Engineer: The target is a Rap1a immunity protein domain-containing protein from Hyphomicrobiales, possibly just one domain of it: MEWRGKLAGFLVVAAMVPTGLAWAQVPRIATGAELVSACSMAVGPGGSTDDRIARASCHQFLAGLVAGVYGSVEKGTPMVVRRLGPGMDEEVCFRLPEKLAYATFAEQVISFAPEHPELYDRSAFEMGARTLAEHYPCPD

The starting design is an 81-residue minibinder: MDSFKEVKKKFEENYEKLEKEFSKPNPSDEAQEELAKFYQIFYGFYEYFKTYPESADPEDIKYIEKMLKKMEEWIEKYRNN

The predicted pose of the binder on its target:
Amino acid sequence: MEWRGKLAGFLVVAAMVPTGLAWAQVPRIATGAELVSACSMAVGPGGSTDDRIARASCHQFLAGLVAGVYGSVEKGTPMVVRRLGPGMDEEVCFRLPEKLAYATFAEQVISFAPEHPELYDRSAFEMGARTLAEHYPCPD
Amino acid sequence: MDSFKEVKKKFEENYEKLEKEFSKPNPSDEAQEELAKFYQIFYGFYEYFKTYPESADPEDIKYIEKMLKKMEEWIEKYRNN
């Protein structure tokens, strides 16, 4: 199967990684599954352009998510994130440390997601938010 | 961490350069990485603003949607080259 390589335009490819031309590696991140896939590609140490794109894709999505939630609010503030779940009626709370490395957040997504298969078809935002709530819960 | 206003400003300062690069068959490695950074951080903001539109300026949501579509067109164009 894999030795068949670039066989005859079957680019519908079960591959979670985009398989277009060498420069077309920017992943789409709309769902939890796509977030897990993008962040799995980001954990390598490589310095190639493709590796930098994979890392940038995962980390910048996570950066945008955190910046959206917090806005100008300081880290350490408990943040309630609402309108989660299939009924849009669930919420989580998290309190991020002053410094959160996006490589650490990416690893947390990767380790959290397999325990929550129901999140793979939901938004990438919800997957990320629930990952944060698991790892950085609000104080009681 | 950059606010959306700061990200928008940086994107606008780079827009014409990116548009020119992605009109060519071979955008530079640096342009590809820079496009990936802008696309994904916009998409992170968009996912939050889509869920909480009351927390966002409606014009910012429209701007993000327009720019994500533009960047997706650039990405798809060079994927097919």

Where do they meet?

Analyst: The binder's second helix lies along a helical stretch of the target from Thr49 to Val69. The loop after that helix reaches the target's Val81 to Arg83 strand, and the third helix sits by target Trp23, Ala24 and Val26. All structures and outcomes here come from computation, not from an assay.

Engineer: The first step edits binder tyrosine 78 to asparagine. The tyrosine, in the third helix, rests against target Trp23. How does this alter the interaction?

Analyst: The predicted interaction is diminished. Asn78 only grazes target Gln25, and is probably too small and polar to replace an aromatic ring against tryptophan.

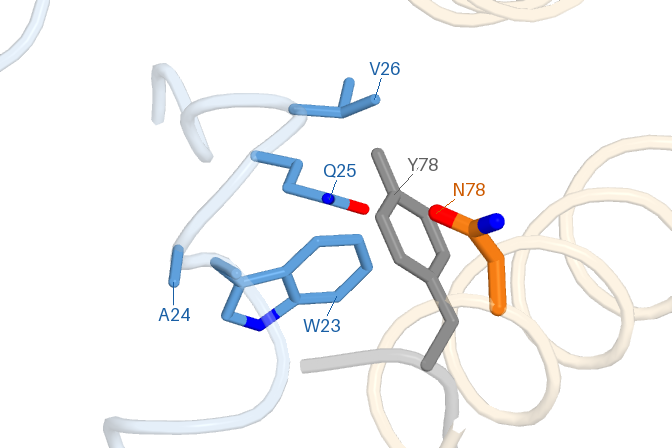
Tyrosine 78 to asparagine, with the old side chain gray, the new one orange and target Trp23 to Val26 blue. In every panel, a dashed line is a polar contact in that particular model; some don't hold up in repeat predictions, and the text doesn't count them.

Engineer: Binder Lys37, in the second helix, touches target Ala56 and Gln60. What does lysine 37 to asparagine do to the strength of the complex?

Analyst: It is predicted to weaken it. Asn37 keeps Gln60 but loses Ala56, suggesting that lysine's long carbon chain provides useful packing.

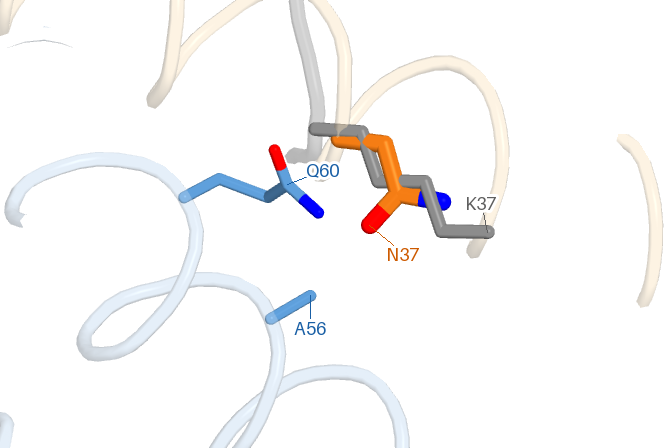
Lysine 37 to asparagine beside target Ala56 and Gln60.

Engineer: Binder Glu54, in a loop, forms a salt bridge with target Arg83. With glutamate 54 to arginine, would the design bind less well than the current lead?

Analyst: Yes, far less well in the prediction. Arg54 has no reliable placement. Turning an attraction to Arg83 into a repulsion is the likely cause.

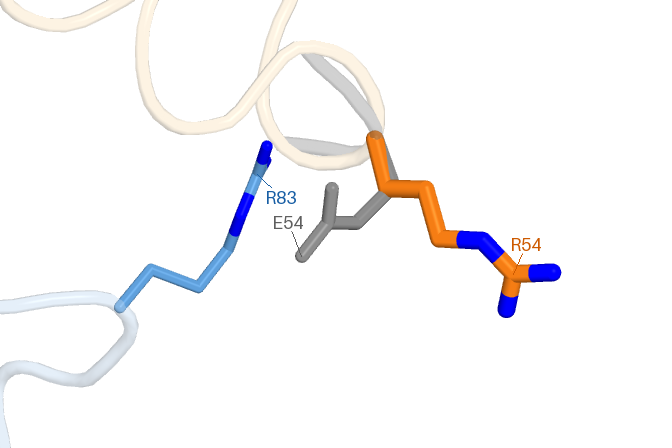
Glutamate 54 to arginine beside target Arg83.

Engineer: Binder Tyr48, late in the second helix, lies against target Gly68, Val69 and Phe125. Tell me whether tyrosine 48 to phenylalanine affects binding.

Analyst: It seems to: modelled binding weakens. Phe48 keeps those partners, but binder Ile41, Phe45 and Glu47 lose touch with target Gln60, Gly64 and Phe61, respectively. Keeping the bulky ring without its hydroxyl may shift how the helix sits.

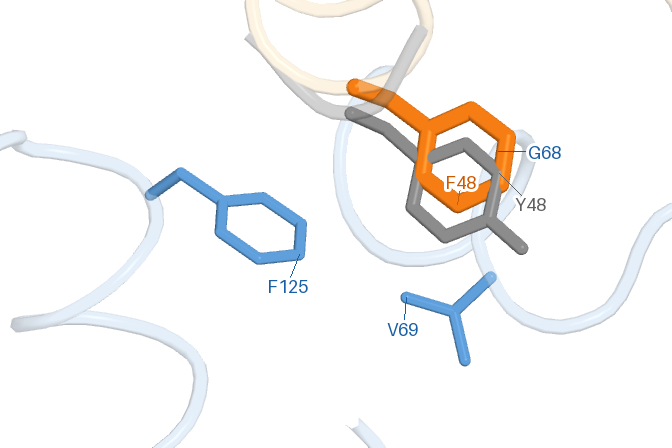
Tyrosine 48 to phenylalanine with target Gly68, Val69 and Phe125.

Engineer: Next to it, binder Glu47 contacts target Phe61. Does glutamate 47 to lysine hurt binding?

Analyst: Yes, it is predicted to hurt badly, and where Lys47 sits is uncertain. The charge reversal may matter, though a contact with uncharged Phe61 does not explain so large a loss.

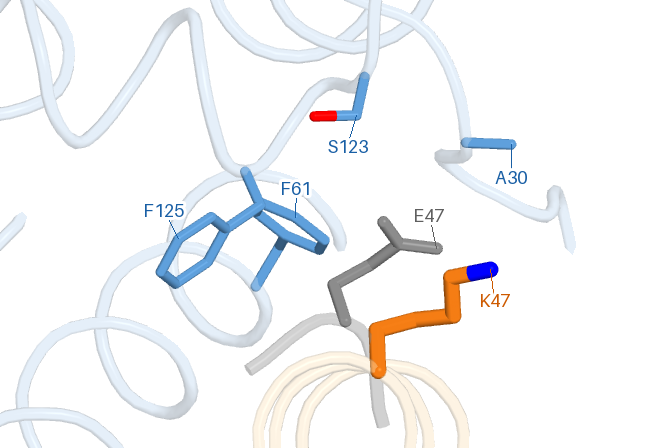
Glutamate 47 to lysine near target Ala30, Phe61, Ser123 and Phe125.

Engineer: Binder Ser28, in the loop before the second helix, has no lasting target contact. How does serine 28 to phenylalanine alter the interaction?

Analyst: The computed interaction is diminished. Phe28 finds no stable partner either, so the contacts leave this unexplained.

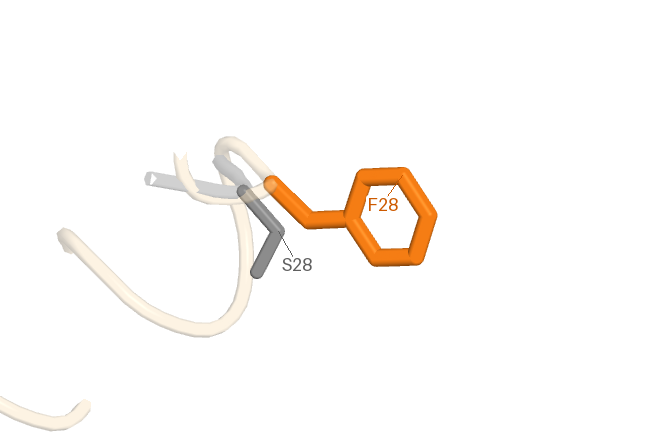
Serine 28 to phenylalanine, with no target residue close enough to draw.

Engineer: Binder Asn26, in the same loop, also lacks a regular partner. What does asparagine 26 to leucine do to the complex?

Analyst: It weakens it in the prediction. Leu26 just brushes target Trp23, which offers no clear reason for the loss.

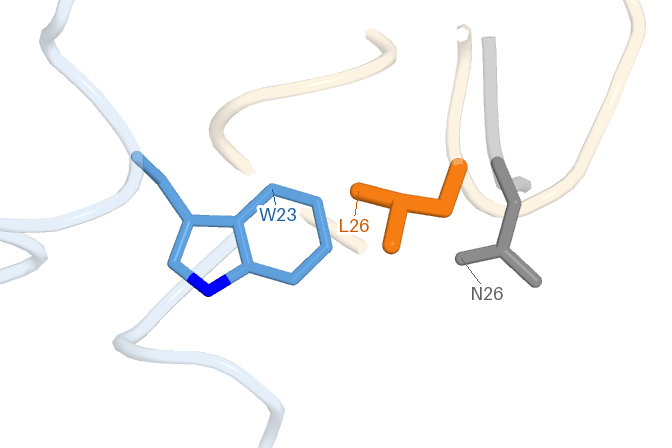
Asparagine 26 to leucine near target Trp23.

Engineer: At that unengaged binder position, would asparagine 26 to isoleucine give poorer binding than the current lead?

Analyst: No, it is expected to bind about as well. Ile26 makes no consistent target contact, and why it differs from leucine is unclear. The starting design remains the current lead.

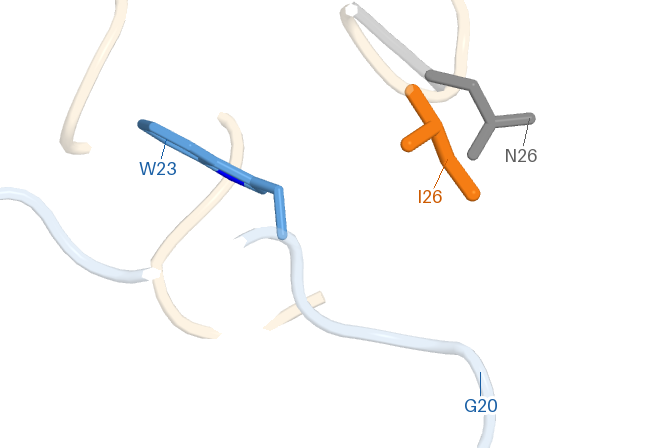
Asparagine 26 to isoleucine near target Gly20 and Trp23.

Engineer: Binder Arg79, in the third helix, leans on target Ala24. Tell me whether arginine 79 to glutamate affects binding.

Analyst: It seems to: predicted binding weakens sharply. Glu79 cannot be placed with confidence. Arginine's reach or positive charge may matter, although it has no salt bridge to the target.

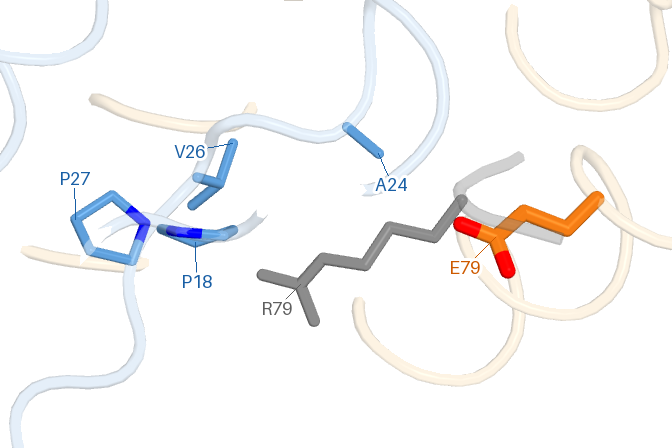
Arginine 79 to glutamate, laid onto the earlier design's pose, near target Ala24, Val26 and Pro27.

Engineer: At the binder's amino terminus, Met1 touches target Val66 and Ala67. Does methionine 1 to valine hurt binding?

Analyst: No, computed binding is essentially unchanged. Val1 meets target Ala63, Ala67 and Tyr102, and binder Glu72 gains a salt bridge to target Arg28. The exchange of contacts appears to be even, and the edit is not kept.

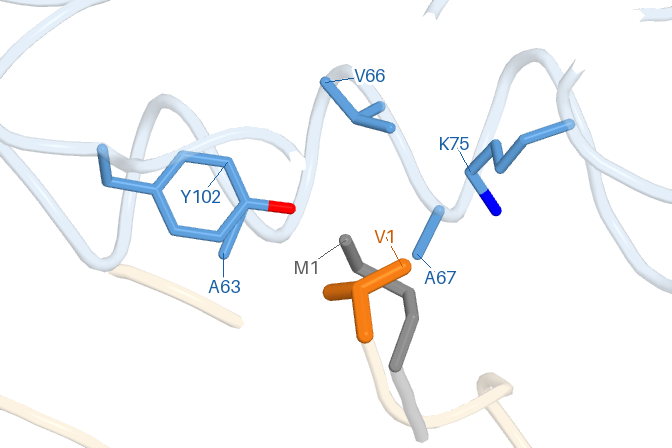
Methionine 1 to valine with target Ala63, Val66, Ala67 and Tyr102.

Engineer: Binder Asp29, early in the second helix, sits against target Thr49 and hydrogen bonds to it. How does aspartate 29 to glutamate alter the interaction?

Analyst: The modelled interaction is diminished, and the position of Glu29 is uncertain. Since the charge is the same, the extra length probably suits that hydrogen bond less well.

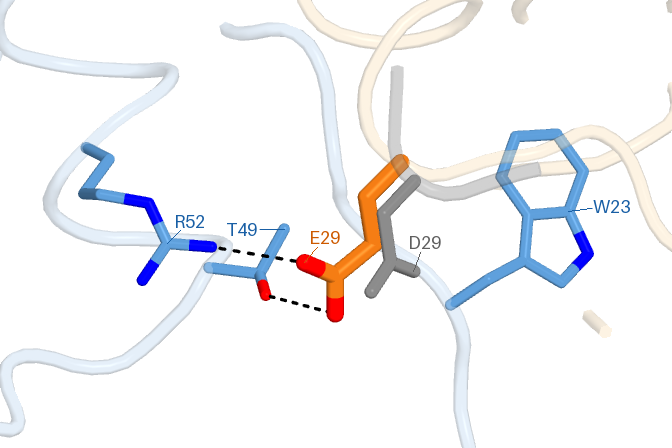
Aspartate 29 to glutamate near target Trp23, Thr49 and Arg52.

Engineer: Back at binder Arg79, against target Ala24, what does arginine 79 to isoleucine do to the complex?

Analyst: It is expected to weaken it. Ile79 has no dependable placement. Like glutamate, it lacks arginine's length and positive charge, either of which could account for the loss.

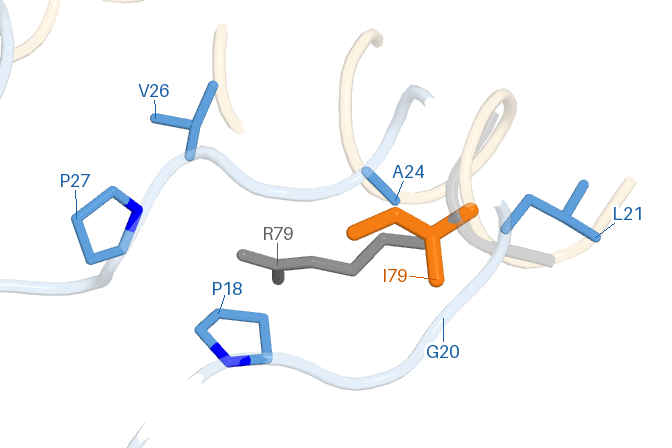
Arginine 79 to isoleucine, laid onto the earlier design's pose, near target Leu21, Ala24 and Val26.

Engineer: Midway along the second helix, binder Gln40 hydrogen bonds to the backbone of target Pro27 and touches Ser57, Gln60 and Phe61. Would the glutamine 40 to asparagine variant bind less well?

Analyst: No, it is predicted to bind better, and it becomes the current lead. Asn40 hydrogen bonds to target Ser57 and nestles against that residue and Phe61. Binder Tyr39 gains target Arg28, while binder Glu47 loses Phe61. The shorter amide may fit this partly polar spot more snugly.

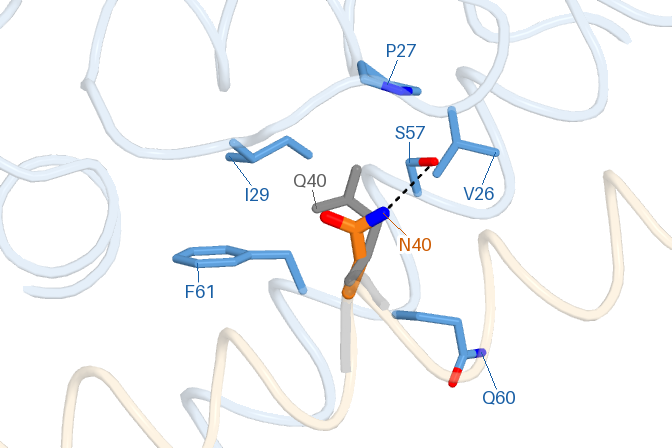
Glutamine 40 to asparagine among target Pro27, Ser57, Gln60 and Phe61.

Engineer: In this lead, binder Arg79 touches target Trp23. Tell me whether arginine 79 to phenylalanine affects binding.

Analyst: It seems to: computed binding weakens greatly. Phe79 lies against target Gln25 and Val26 instead. Acidic, branched and aromatic replacements all fall short, suggesting a preference for a long, flexible, positive side chain.

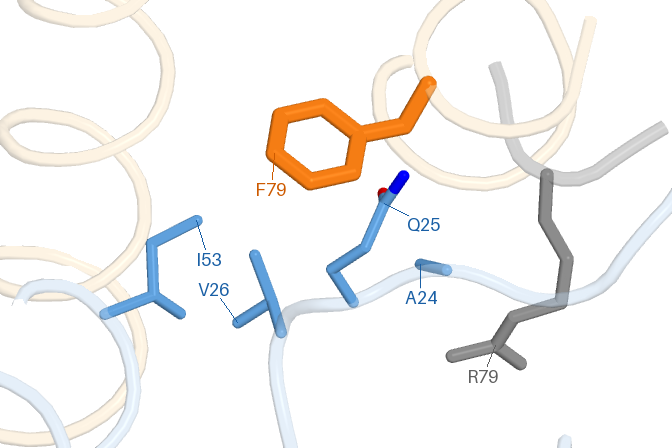
Arginine 79 to phenylalanine, with the old binder laid onto the new pose, near target Ala24, Gln25 and Val26.

Engineer: Binder Phe45, in the second helix, covers target Gly64, Ala67 and Gly68. Does phenylalanine 45 to leucine hurt binding?

Analyst: No, predicted binding is essentially unchanged, so Phe45 stays. Leu45 covers Gly64 and Ala67 only. Binder Asn40 gains target Gln60, while binder Met1 and Tyr39 lose target Ala67 and Arg28, respectively. This patch of small residues apparently accepts either hydrophobic side chain.

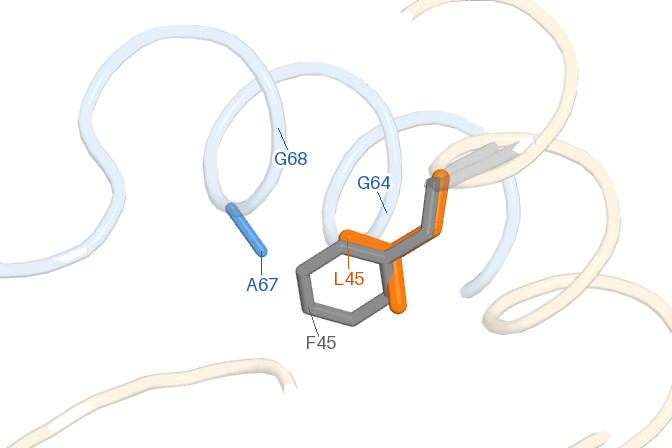
Phenylalanine 45 to leucine over target Gly64, Ala67 and Gly68.

Engineer: Binder Tyr52, in a loop, hydrogen bonds to the backbone of target Arg82 and contacts Arg82, Arg83 and Phe125. How does tyrosine 52 to tryptophan alter the interaction?

Analyst: The predicted interaction is greatly diminished. Trp52 lies along target Val81 to Arg83, without the hydrogen bond or the Phe125 contact. Those losses, or the larger ring, likely outweigh a new salt bridge from binder Glu54 to target Arg82.

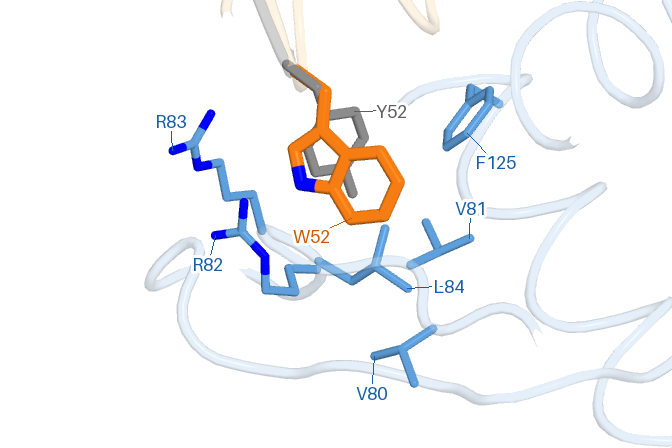
Tyrosine 52 to tryptophan beside target Val81, Arg82, Arg83 and Phe125.

Engineer: Binder Glu33, in the second helix, rests on target Arg52 and forms a salt bridge with it. What does glutamate 33 to isoleucine do to the complex?

Analyst: It strengthens it in the prediction, and joins Asn40 in the current lead. Ile33 still presses against Arg52. Binder Glu47 regains target Phe61, and binder Tyr39 loses target Arg28. Salt bridges near water often contribute little, so hydrophobic contact with arginine's carbon chain may be worth more here.

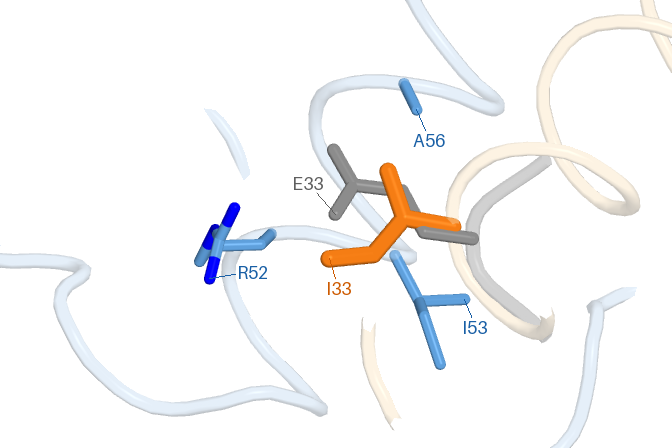
Glutamate 33 to isoleucine beside target Arg52, Ile53 and Ala56.

Engineer: Binder Tyr48 still touches target Gly68, Val69 and Phe125. Would the tyrosine 48 to valine variant bind less well than the current lead?

Analyst: No, it is expected to bind better, and the edit is carried forward. Val48 keeps Gly68 and Val69 and trades Phe125 for target Leu65. Binder Tyr39 and Tyr43 gain target Arg28, while binder Met1 loses target Ala67, and binder Arg79 loses its packing and hydrogen bond with target Gln25. A compact side chain may let the helices settle together as neither ring does, though the phenylalanine step involves an earlier lead.

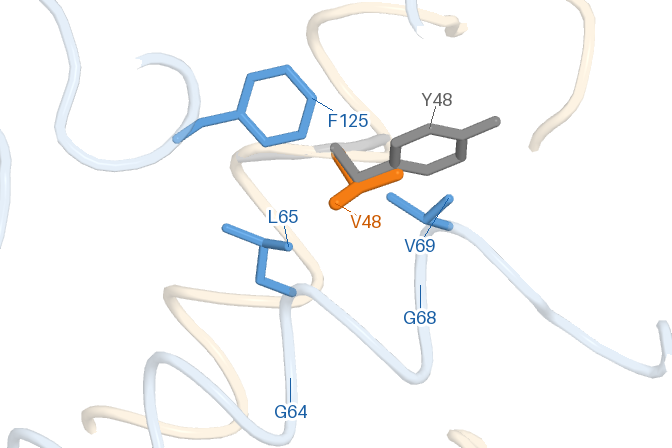
Tyrosine 48 to valine with target Leu65, Gly68, Val69 and Phe125.

Engineer: Binder Asn26 still has no persistent target contact. Does asparagine 26 to lysine hurt binding?

Analyst: No, modelled binding is essentially unchanged. Lys26 is likewise unengaged, so its charge probably has little to act on. Asn26 stays.

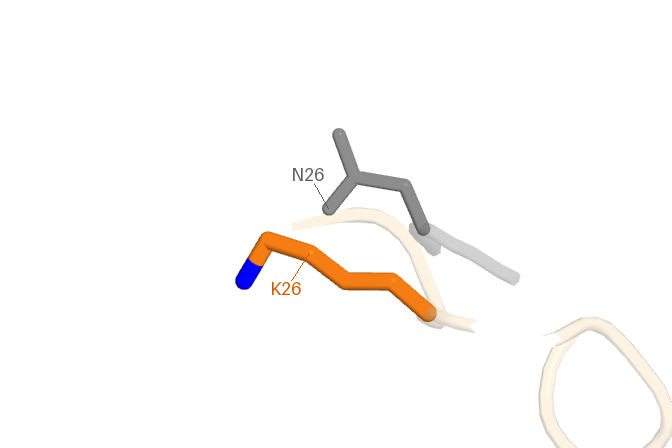
Asparagine 26 to lysine, with no target residue close enough to draw.

Engineer: Which design is best overall?

Analyst: The one combining glutamine 40 to asparagine, glutamate 33 to isoleucine and tyrosine 48 to valine. It is predicted to bind far better than the start, with a confidently modelled interface: MDSFKEVKKKFEENYEKLEKEFSKPNPSDEAQIELAKFYNIFYGFYEVFKTYPESADPEDIKYIEKMLKKMEEWIEKYRNN

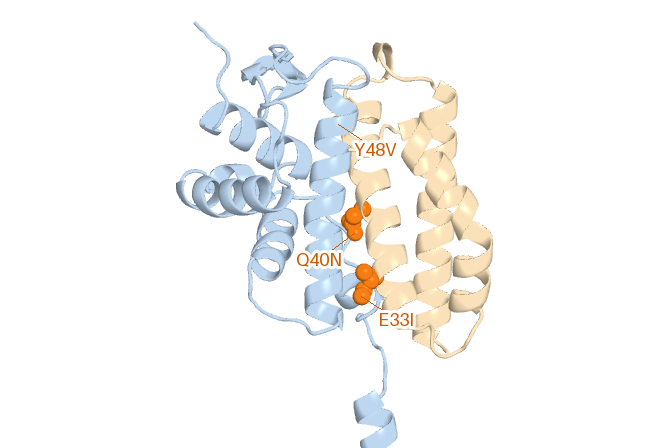
The final complex, with the target pale blue, the binder pale orange and side chains that differ from the start as orange spheres.

Engineer: What does this target want from a binder?

Analyst: The predictions favor an interface carried by the second helix, with short polar side chains making the hydrogen bonds. In the final design, binder Asp29 bonds to target Thr49, and binder Asn40 to target Ser57 and the Pro27 backbone.

They favor hydrophobic packing around these: isoleucine at binder position 33 against target Arg52, phenylalanine or leucine at 45 over target Gly64 and Ala67, and compact valine at 48 against target Leu65, Gly68 and Val69. The binder's long Lys37 spans target Ala56 and Gln60, while its Tyr39, Tyr43 and Ile75 cover the target's loop from Val26 to Ile29.

They also favor keeping binder Tyr52, Glu54, Tyr78 and Arg79, although that evidence comes from earlier leads and none is among the final contacts. They disfavor reversing the binder's charge at 47, 54 or 79, lengthening 29, shortening 37 or 78 to asparagine, and placing tryptophan at 52, phenylalanine at 28 or 48, or leucine at 26.